# Side-chain chemistry at a nanobody interface with a YafQ family toxin

A surface that mixes nonpolar side chains with charges of both signs poses a difficult problem: a binder must cover the oily parts without stripping water from charged groups that it cannot pair. The target here, a YafQ family toxin of a type II toxin-antitoxin system from Gammaproteobacteria, presents such a surface across its helices, loops and strands. The binder is a nanobody of 124 residues.

Target sequence: MRRSCSRTSAYDVPAGRTHRFKKDVALARRRGKDLSKLRHILERLIAEEPLSDRHRDHPLIGDDVGRSECRVEPDWLLLYKLEGEDIIFERTGPHADLFR

Starting nanobody: QVQLVESGGGLVQAGDSLRLACAASGITSGIRDMGWFRQAPGKEREYIARITWFGGRTYYADSVKGRYTISRDNAKNTAYLQMNSLKPEDTANYYCAALATILADLDPIVELYWGQGTQVTVSS

Modelled complex:
Amino acid sequence: MRRSCSRTSAYDVPAGRTHRFKKDVALARRRGKDLSKLRHILERLIAEEPLSDRHRDHPLIGDDVGRSECRVEPDWLLLYKLEGEDIIFERTGPHADLFR
Amino acid sequence: QVQLVESGGGLVQAGDSLRLACAASGITSGIRDMGWFRQAPGKEREYIARITWFGGRTYYADSVKGRYTISRDNAKNTAYLQMNSLKPEDTANYYCAALATILADLDPIVELYWGQGTQVTVSS
């Protein structure tokens, strides 16, 4: 889109996460999870750098088309979405919290 | 935060070339685009060119197409603007801009960053 790079306003910048993601992170912190592991994955995704195979990063299908999932740990998932040039972090937590 | 520093501006004659550089520092891993704008006195800031960071795809305003070339060096976190066949009407303050995603306490924020500008003056 022509306007996205021709904007002159300093405040005309899109956001890249959901309100629920923020709450999920706070819950992970209260549960004692090592948030540096999550930070590492977020940084690599933002930089468009590959994740190692152990994180099992993959797109979702069906009703969740457009979303991707990866593993911070075996039972600690990150759900995110690619919309155009934006990355949106949607949810993070154990399977039971994300898929009930 | 991303900080942008332009260099390479100056006084040149019509027909000359100049190469501007914009060096990004700070948290640069989230840079998605870098680009150039210019502003002549009393005029609105004008888009010139941009380059996508991960695909290297370039876009140009019609006013400079064919005369200016944008490029990047990802290893140095630097974008360049090669300006050829300069005209007096190219005289302006040239600003670098970067669109970047940063993490603030694990919160991703997409922000637009501006350099301080570098003056280019083209005399006839």

All structures and outcomes below are computed, and none has been tested in the laboratory. Residues are numbered sequentially along each chain, without an antibody numbering scheme.

At the start, the binder's CDR3 lays Thr101, Leu103 and Leu106 against the target's helices, while Pro108 and Val110 meet the target loop from Val13 to Arg17. CDR1 and CDR2 face the target's acidic Glu48, Glu85 and Asp86. Each design is made from, and compared with, the best so far, called the template.

## Design 1: D33A/D105G

With D33A/D105G, the modelled interaction gets much stronger. The binder's Asp33 sits close to the like-charged target Glu85, whereas alanine packs against it. In CDR3, Gly105 trades a salt bridge with target Arg29 for a backbone hydrogen bond to target Arg39. The pose shifts, and binder Arg32 gains packing against the target's Glu48 and Ile87. Relief of charge repulsion is a likely explanation, although neither mutation is tested alone. Both enter the template.

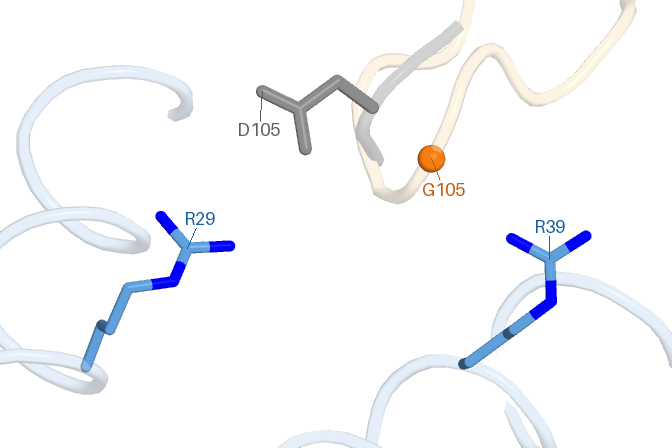
D105G is shown with the old side chain in gray, the new residue in orange, and target Arg29 and Arg39 in blue. In every panel, a dashed line is a polar contact in that particular model; the text goes by what most predictions agree on, which may be fewer bonds.

## Design 2: Y59N/V110G

The predicted effect of Y59N/V110G is strongly negative. In the template, binder Tyr59 in CDR2 has no lasting contact, while Val110 covers the target's Val13, Pro14 and Ala15. The variant cannot be placed reliably. Glycine would remove that nonpolar cover and might loosen CDR3, but an indirect effect of Y59N is also possible.

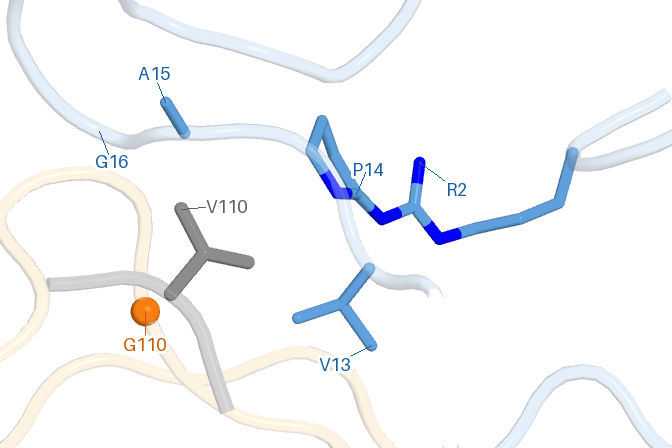
V110G is laid onto the template's pose, beside target Val13, Pro14 and Ala15.

## Design 3: G30L/F54W

G30L/F54W weakens the modelled interaction. In CDR1, Leu30 rests against target Ile46, which glycine only grazes, and in CDR2, Trp54 keeps the phenylalanine's contacts with target Ala47 and Glu48. Binder Leu112 also settles against target Val13. These contacts do not explain the decline, a reminder that added packing need not improve a design.

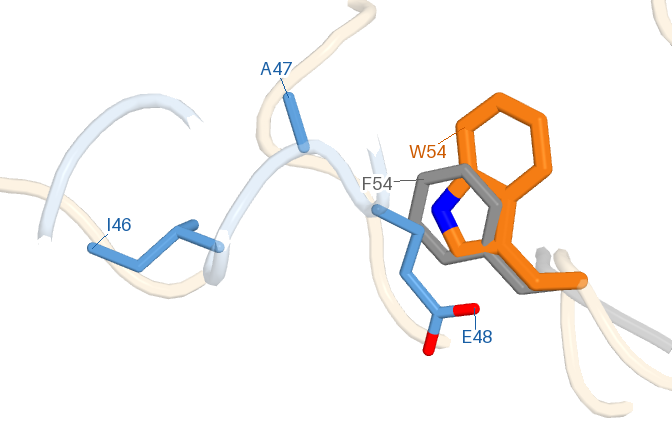
F54W is shown with target Ile46, Ala47 and Glu48.

## Design 4: R57F/P108Y

R57F/P108Y has a large negative predicted effect. The template's Arg57, in CDR2, hydrogen bonds to the backbone of target Gly84, and its Pro108 nestles among target Arg17, Phe21 and Phe89. No dependable pose emerges for the variant. Proline is compact and restrains the backbone, so tyrosine may both crowd the site and reshape CDR3, though the share due to R57F is unknown.

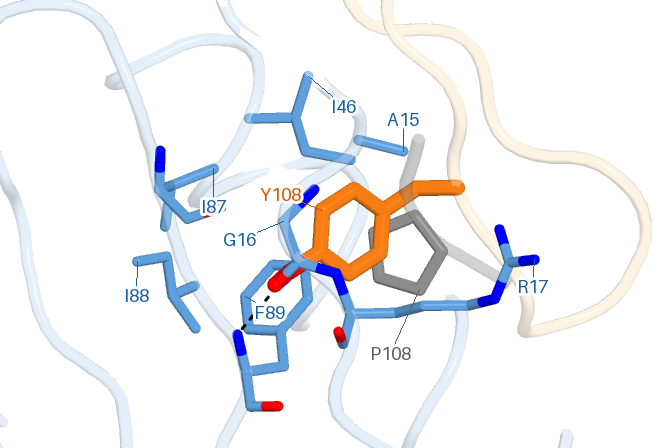
P108Y is shown among target residues including Gly16, Arg17 and Phe89.

## Design 5: R32K/L112S

The modelled interaction becomes far weaker with R32K/L112S. In CDR1, Arg32 hydrogen bonds to the backbones of target Ile46 and Glu85. Lysine keeps the former bond and a salt bridge with target Glu48, but loses the latter bond and the packing against target Glu48 and Ile87. Its amine probably cannot replace arginine's broad, flat guanidinium group. In CDR3, Ser112 gives up a faint contact with target Ser9 and Val13. The binder also moves, separating its Asp107 from target Lys22.

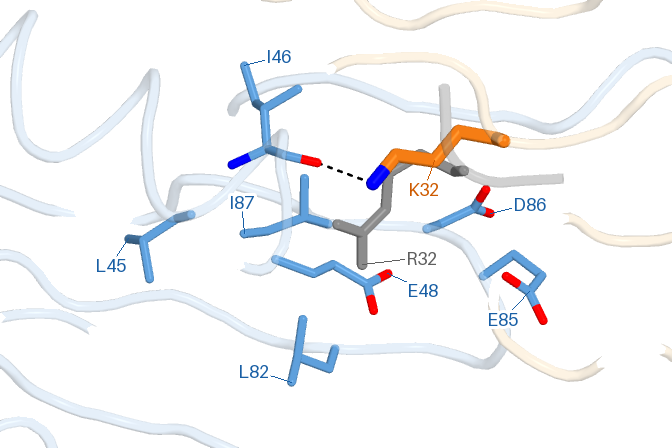
R32K is shown with target residues including Ile46, Glu48, Glu85 and Ile87.

## Design 6: R57L/G105S

For R57L/G105S, the predicted effect is sharply negative. The binder's hydrogen bonds to target Gly84 and Arg39 disappear, leaving Leu57 just brushing target Glu85 and Ser105 just brushing target Arg39. In the altered pose, binder Arg32 and Ala33 both lose packing. The cost may therefore arise partly in CDR1, away from either mutation.

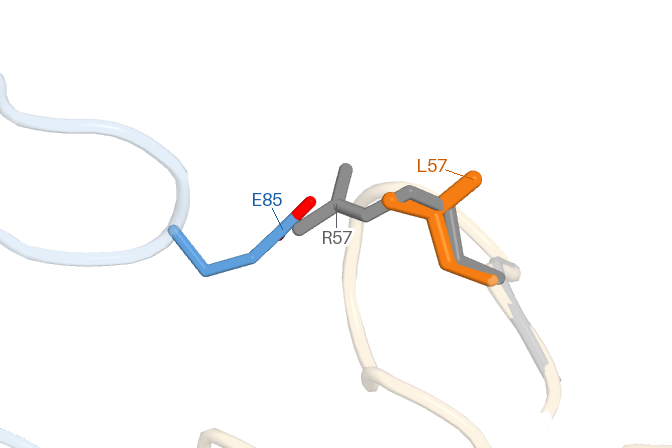
R57L is shown near target Glu85, with the template laid onto the new pose.

## Design 7: T101V/L106Y

T101V/L106Y greatly weakens the modelled interaction. The binder's Leu106 fits among target Val25, Leu35, Leu38 and Arg39, whereas tyrosine only skims target Arg29 and Leu35. Binder residue 101 moves from target Ile46 to Leu42 and Glu43, and the displaced binder loses some CDR1 packing and its salt bridge with target Lys22. The rigid aromatic ring may be too large for the leucine's site, although T101V could contribute.

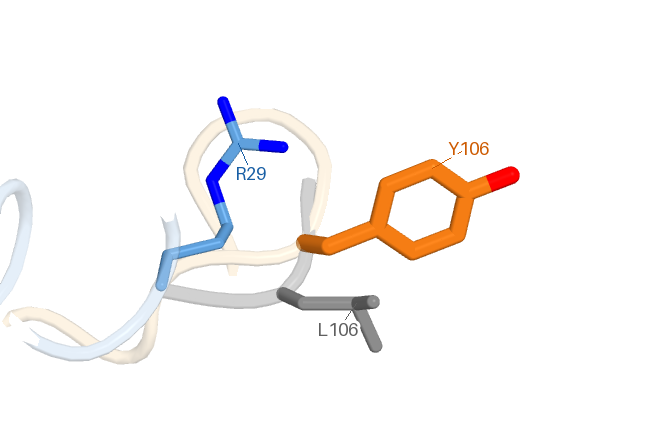
L106Y is shown near target Arg29, with the template superimposed on the new pose.

## Design 8: D107N/P108Y

D107N/P108Y makes the modelled interaction much weaker. Asparagine removes the charge with which binder Asp107 pairs with target Arg17 and Lys22, and tyrosine again replaces the neighbouring proline. The binder's placement becomes uncertain, as in design 4. This casts suspicion on the shared P108Y, without isolating it.

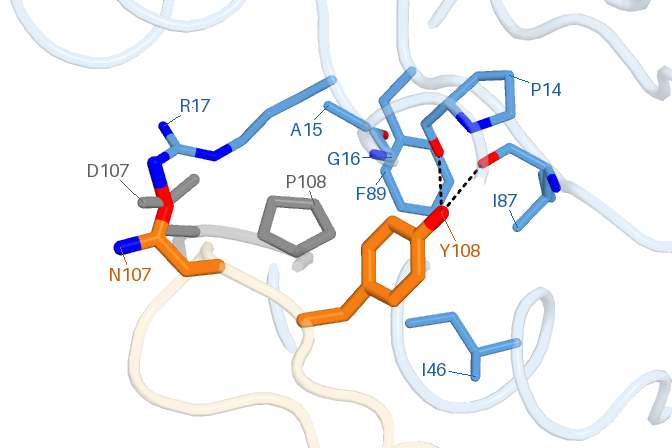
D107N and P108Y are shown with target residues including Pro14, Arg17 and Phe89.

## Design 9: F54T/G105D

A large negative effect is predicted for F54T/G105D. Binder Thr54 hydrogen bonds to target Glu48 but lacks the phenylalanine's contact with target Ala47, which binder Ser29 now meets. The restored Asp105 regains its salt bridge with target Arg29. The pose changes, and binder Arg32 and Ala33 lose the packing gained in design 1. One possibility is that the aromatic ring helps to hold CDR1 in place.

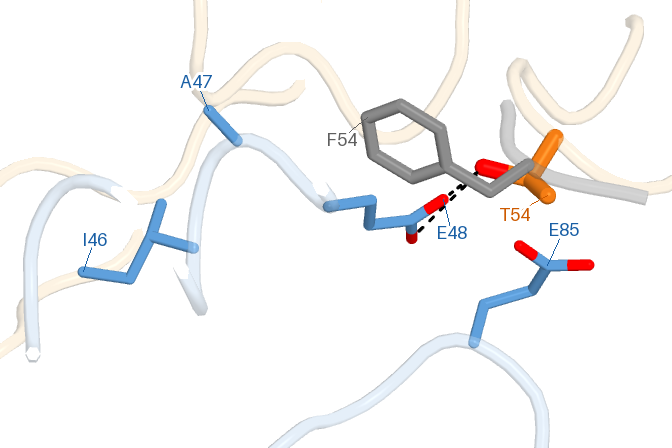
F54T is shown with target Ile46, Ala47, Glu48 and Glu85.

## Design 10: R57K/L112I

R57K/L112I strengthens the modelled interaction. Binder Ile112 packs against target Arg7 and Val13, where leucine makes only glancing contact with Ser9 and Val13. Binder Lys57 stays positively charged but has no persistent contact, so the hydrogen bond to target Gly84 appears dispensable. The different branching of isoleucine plausibly suits this surface better. Both mutations join the template.

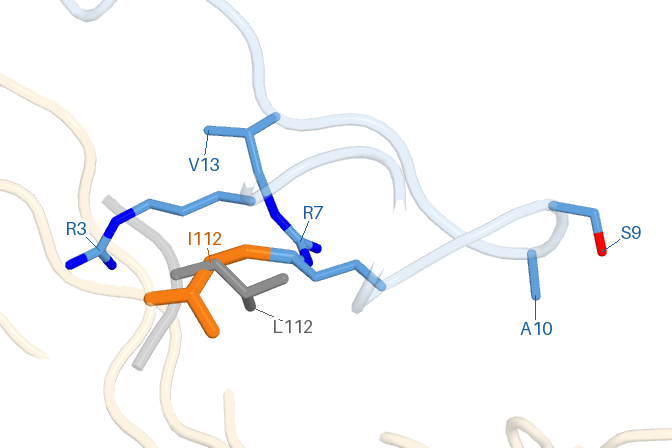
L112I is shown with target residues including Arg7, Ser9 and Val13.

## Design 11: L99W/V110F

The predicted effect of L99W/V110F is negative. In CDR3, Leu99 lies against target Tyr11, Val13 and Glu85, and tryptophan holds none of these contacts. Binder Phe110 spreads over target Pro14, Ala15, Gly16 and Asp86 but leaves Val13, as does binder Ile112. The shifted pose adds a backbone hydrogen bond between binder Pro108 and target Gly16, which seems insufficient to offset the lost packing.

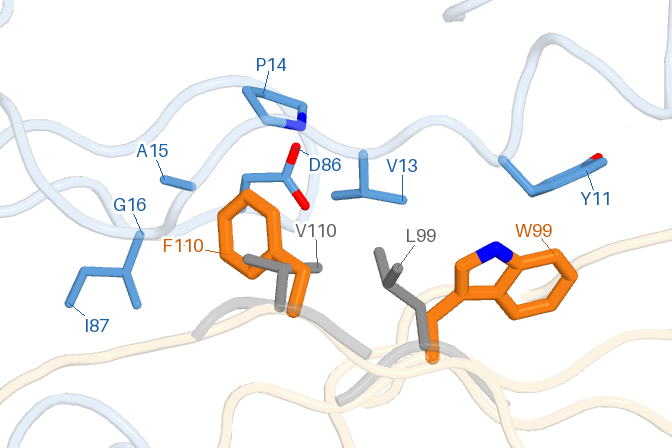
L99W and V110F are shown with target residues including Tyr11, Val13, Pro14 and Asp86.

## Design 12: P108N/V110E

With P108N/V110E, the modelled interaction is far weaker. The template's Pro108 contacts target Gly16, Arg17, Phe21 and Phe89, and its Val110 covers target Val13 and Pro14. The variant yields no trustworthy pose. Its polar side chains would presumably be costly to bury against these largely nonpolar partners.

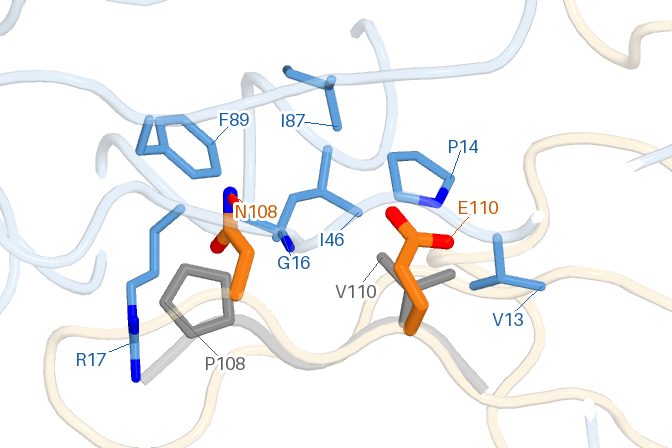
P108N and V110E are laid onto the template's pose, near target Val13, Pro14, Arg17 and Phe89.

## Design 13: L99K/G105D

L99K/G105D has a positive predicted effect. Binder Lys99 gives up the leucine's packing against target Tyr11 and Val13 but forms salt bridges with target Glu85 and Asp86. Binder Asp105 again pairs with target Arg29, and framework Phe37 gains contact with target Ala10. Each new charge meets its opposite, which probably explains the gain. Since G105D also occurs in design 9, the decline there more likely reflects F54T or that particular combination. Both mutations are carried forward.

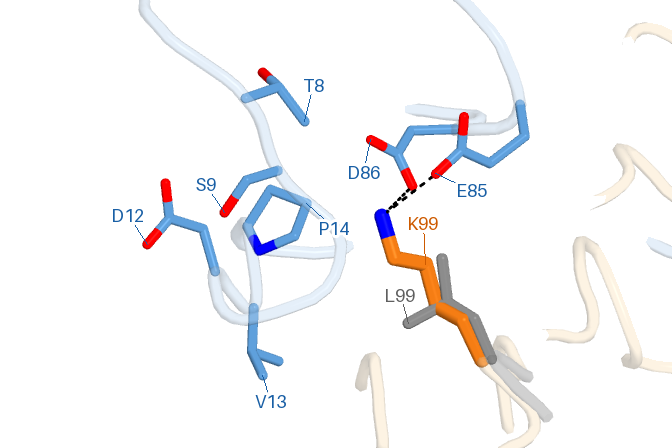
L99K is shown with target residues including Val13, Glu85 and Asp86.

## Design 14: R32G/D105N

R32G/D105N leaves the modelled interaction much weaker. Glycine reduces the whole network of binder Arg32 to a marginal contact with target Glu85, and the neutral Asn105 no longer engages target Arg29. Binder Phe54 also parts from target Ala47, and binder Asp107 from target Lys22. Loss of the arginine is probably the larger cost, since earlier templates manage without a charge at position 105.

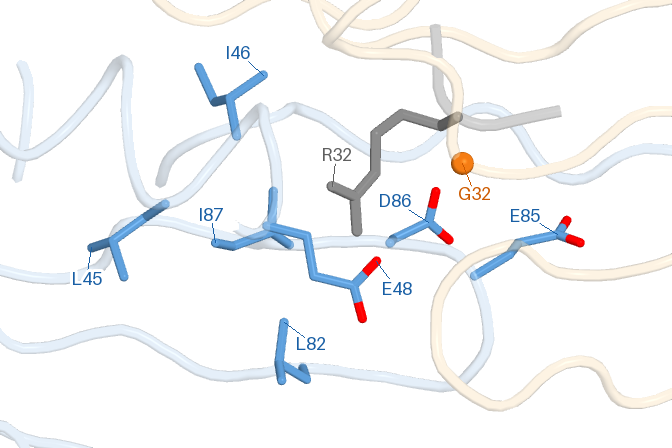
R32G is shown with target residues including Ile46, Glu48, Glu85 and Ile87.

## Design 15: R32Y/K99D

The effect predicted for R32Y/K99D is strongly negative. The binder repositions, and its Tyr32 lies against target Pro14, away from the arginine's partners. Binder Asp99 makes no stable contact, probably because target Glu85 and Asp86 repel it. Packing by binder Ala33 and Phe37 is lost as well. Both mutations remove positive charge facing an acidic region, and either could be responsible.

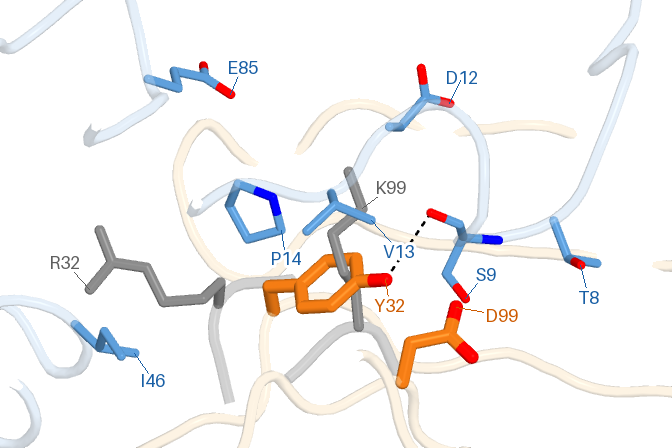
R32Y and K99D are shown with target residues including Pro14, Ile46 and Glu85.

## Design 16: F54S/K99R

Under F54S/K99R, the modelled interaction gets weaker. Binder Arg99 preserves the salt bridges with target Glu85 and Asp86 and adds contact with target Val13. Binder Ser54 hydrogen bonds to target Glu48 but loses the ring's packing. Elsewhere, binder Phe37, Thr52 and Asp105 disengage from target Ala10, Glu85 and Arg29, respectively. Together with design 9, this suggests that a hydrogen bond is a poor exchange for the phenylalanine.

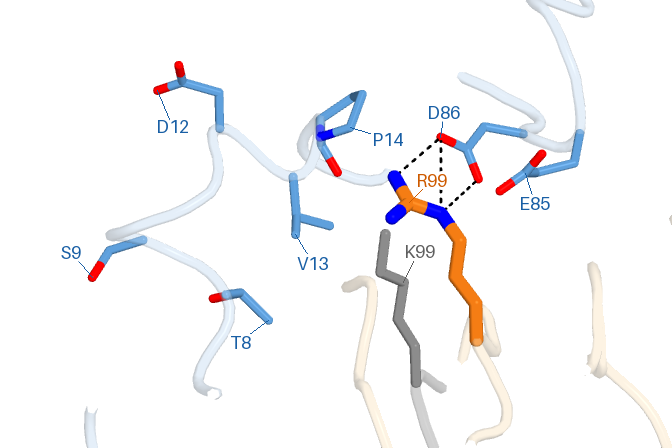
K99R is shown with target residues including Val13, Glu85 and Asp86.

## Design 17: A33S/L106A

A33S/L106A leaves the modelled interaction essentially unchanged. Binder Ser33 adds hydrogen bonds to target Tyr11 and Glu85, while Ala106 only grazes the helical surface that leucine fills. Binder Asp105 gains a salt bridge with target Arg39, and binder Arg32 loses packing against target Glu85. Gains and losses may cancel, or both mutations may matter little. The template is retained.

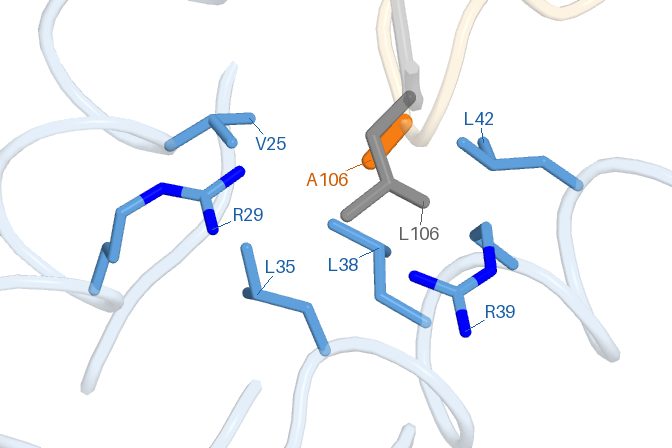
L106A is shown with target residues including Val25, Leu35, Leu38 and Leu42.

## The resulting design: D33A/R57K/L99K/L112I

Design 13 is the best overall, with a modelled interaction much stronger than that of the starting nanobody. It carries D33A/R57K/L99K/L112I, position 105 having returned to aspartate, and its interface is predicted with confidence.

Final sequence: QVQLVESGGGLVQAGDSLRLACAASGITSGIRAMGWFRQAPGKEREYIARITWFGGKTYYADSVKGRYTISRDNAKNTAYLQMNSLKPEDTANYYCAAKATILADLDPIVEIYWGQGTQVTVSS

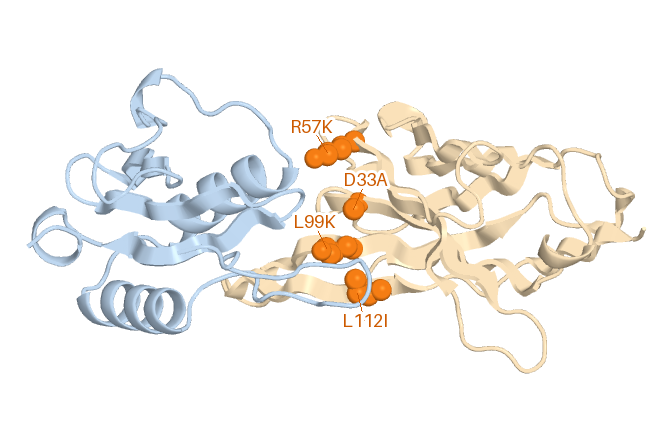
The final complex shows the target in pale blue and the binder in pale orange, with side chains that differ from the start as orange spheres.

Because mutations come in pairs, preferences at single positions remain inferences. Opposite the target's Glu48, Glu85 and Asp86, the predictions favor a binder with arginine at 32, a positive side chain such as lysine at 99, a small neutral residue at 33 and phenylalanine at 54. Opposite the target's Arg17 and Lys22, they favor keeping binder Asp107. Binder Asp105 suits target Arg29, although glycine also serves.

On the nonpolar surface, the predictions favor compact binder side chains: Pro108 against target Phe21 and Phe89, Val110 and Ile112 around target Val13, and Thr101, Leu103 and Leu106 along the helices, with Ala106 tolerated alongside Ser33. They disfavor acidic residues at binder positions 33 and 99, replacement of Arg32, small polar residues at 54, glycine or glutamate at 110, and bulky aromatic rings at 99, 106, 108 and 110.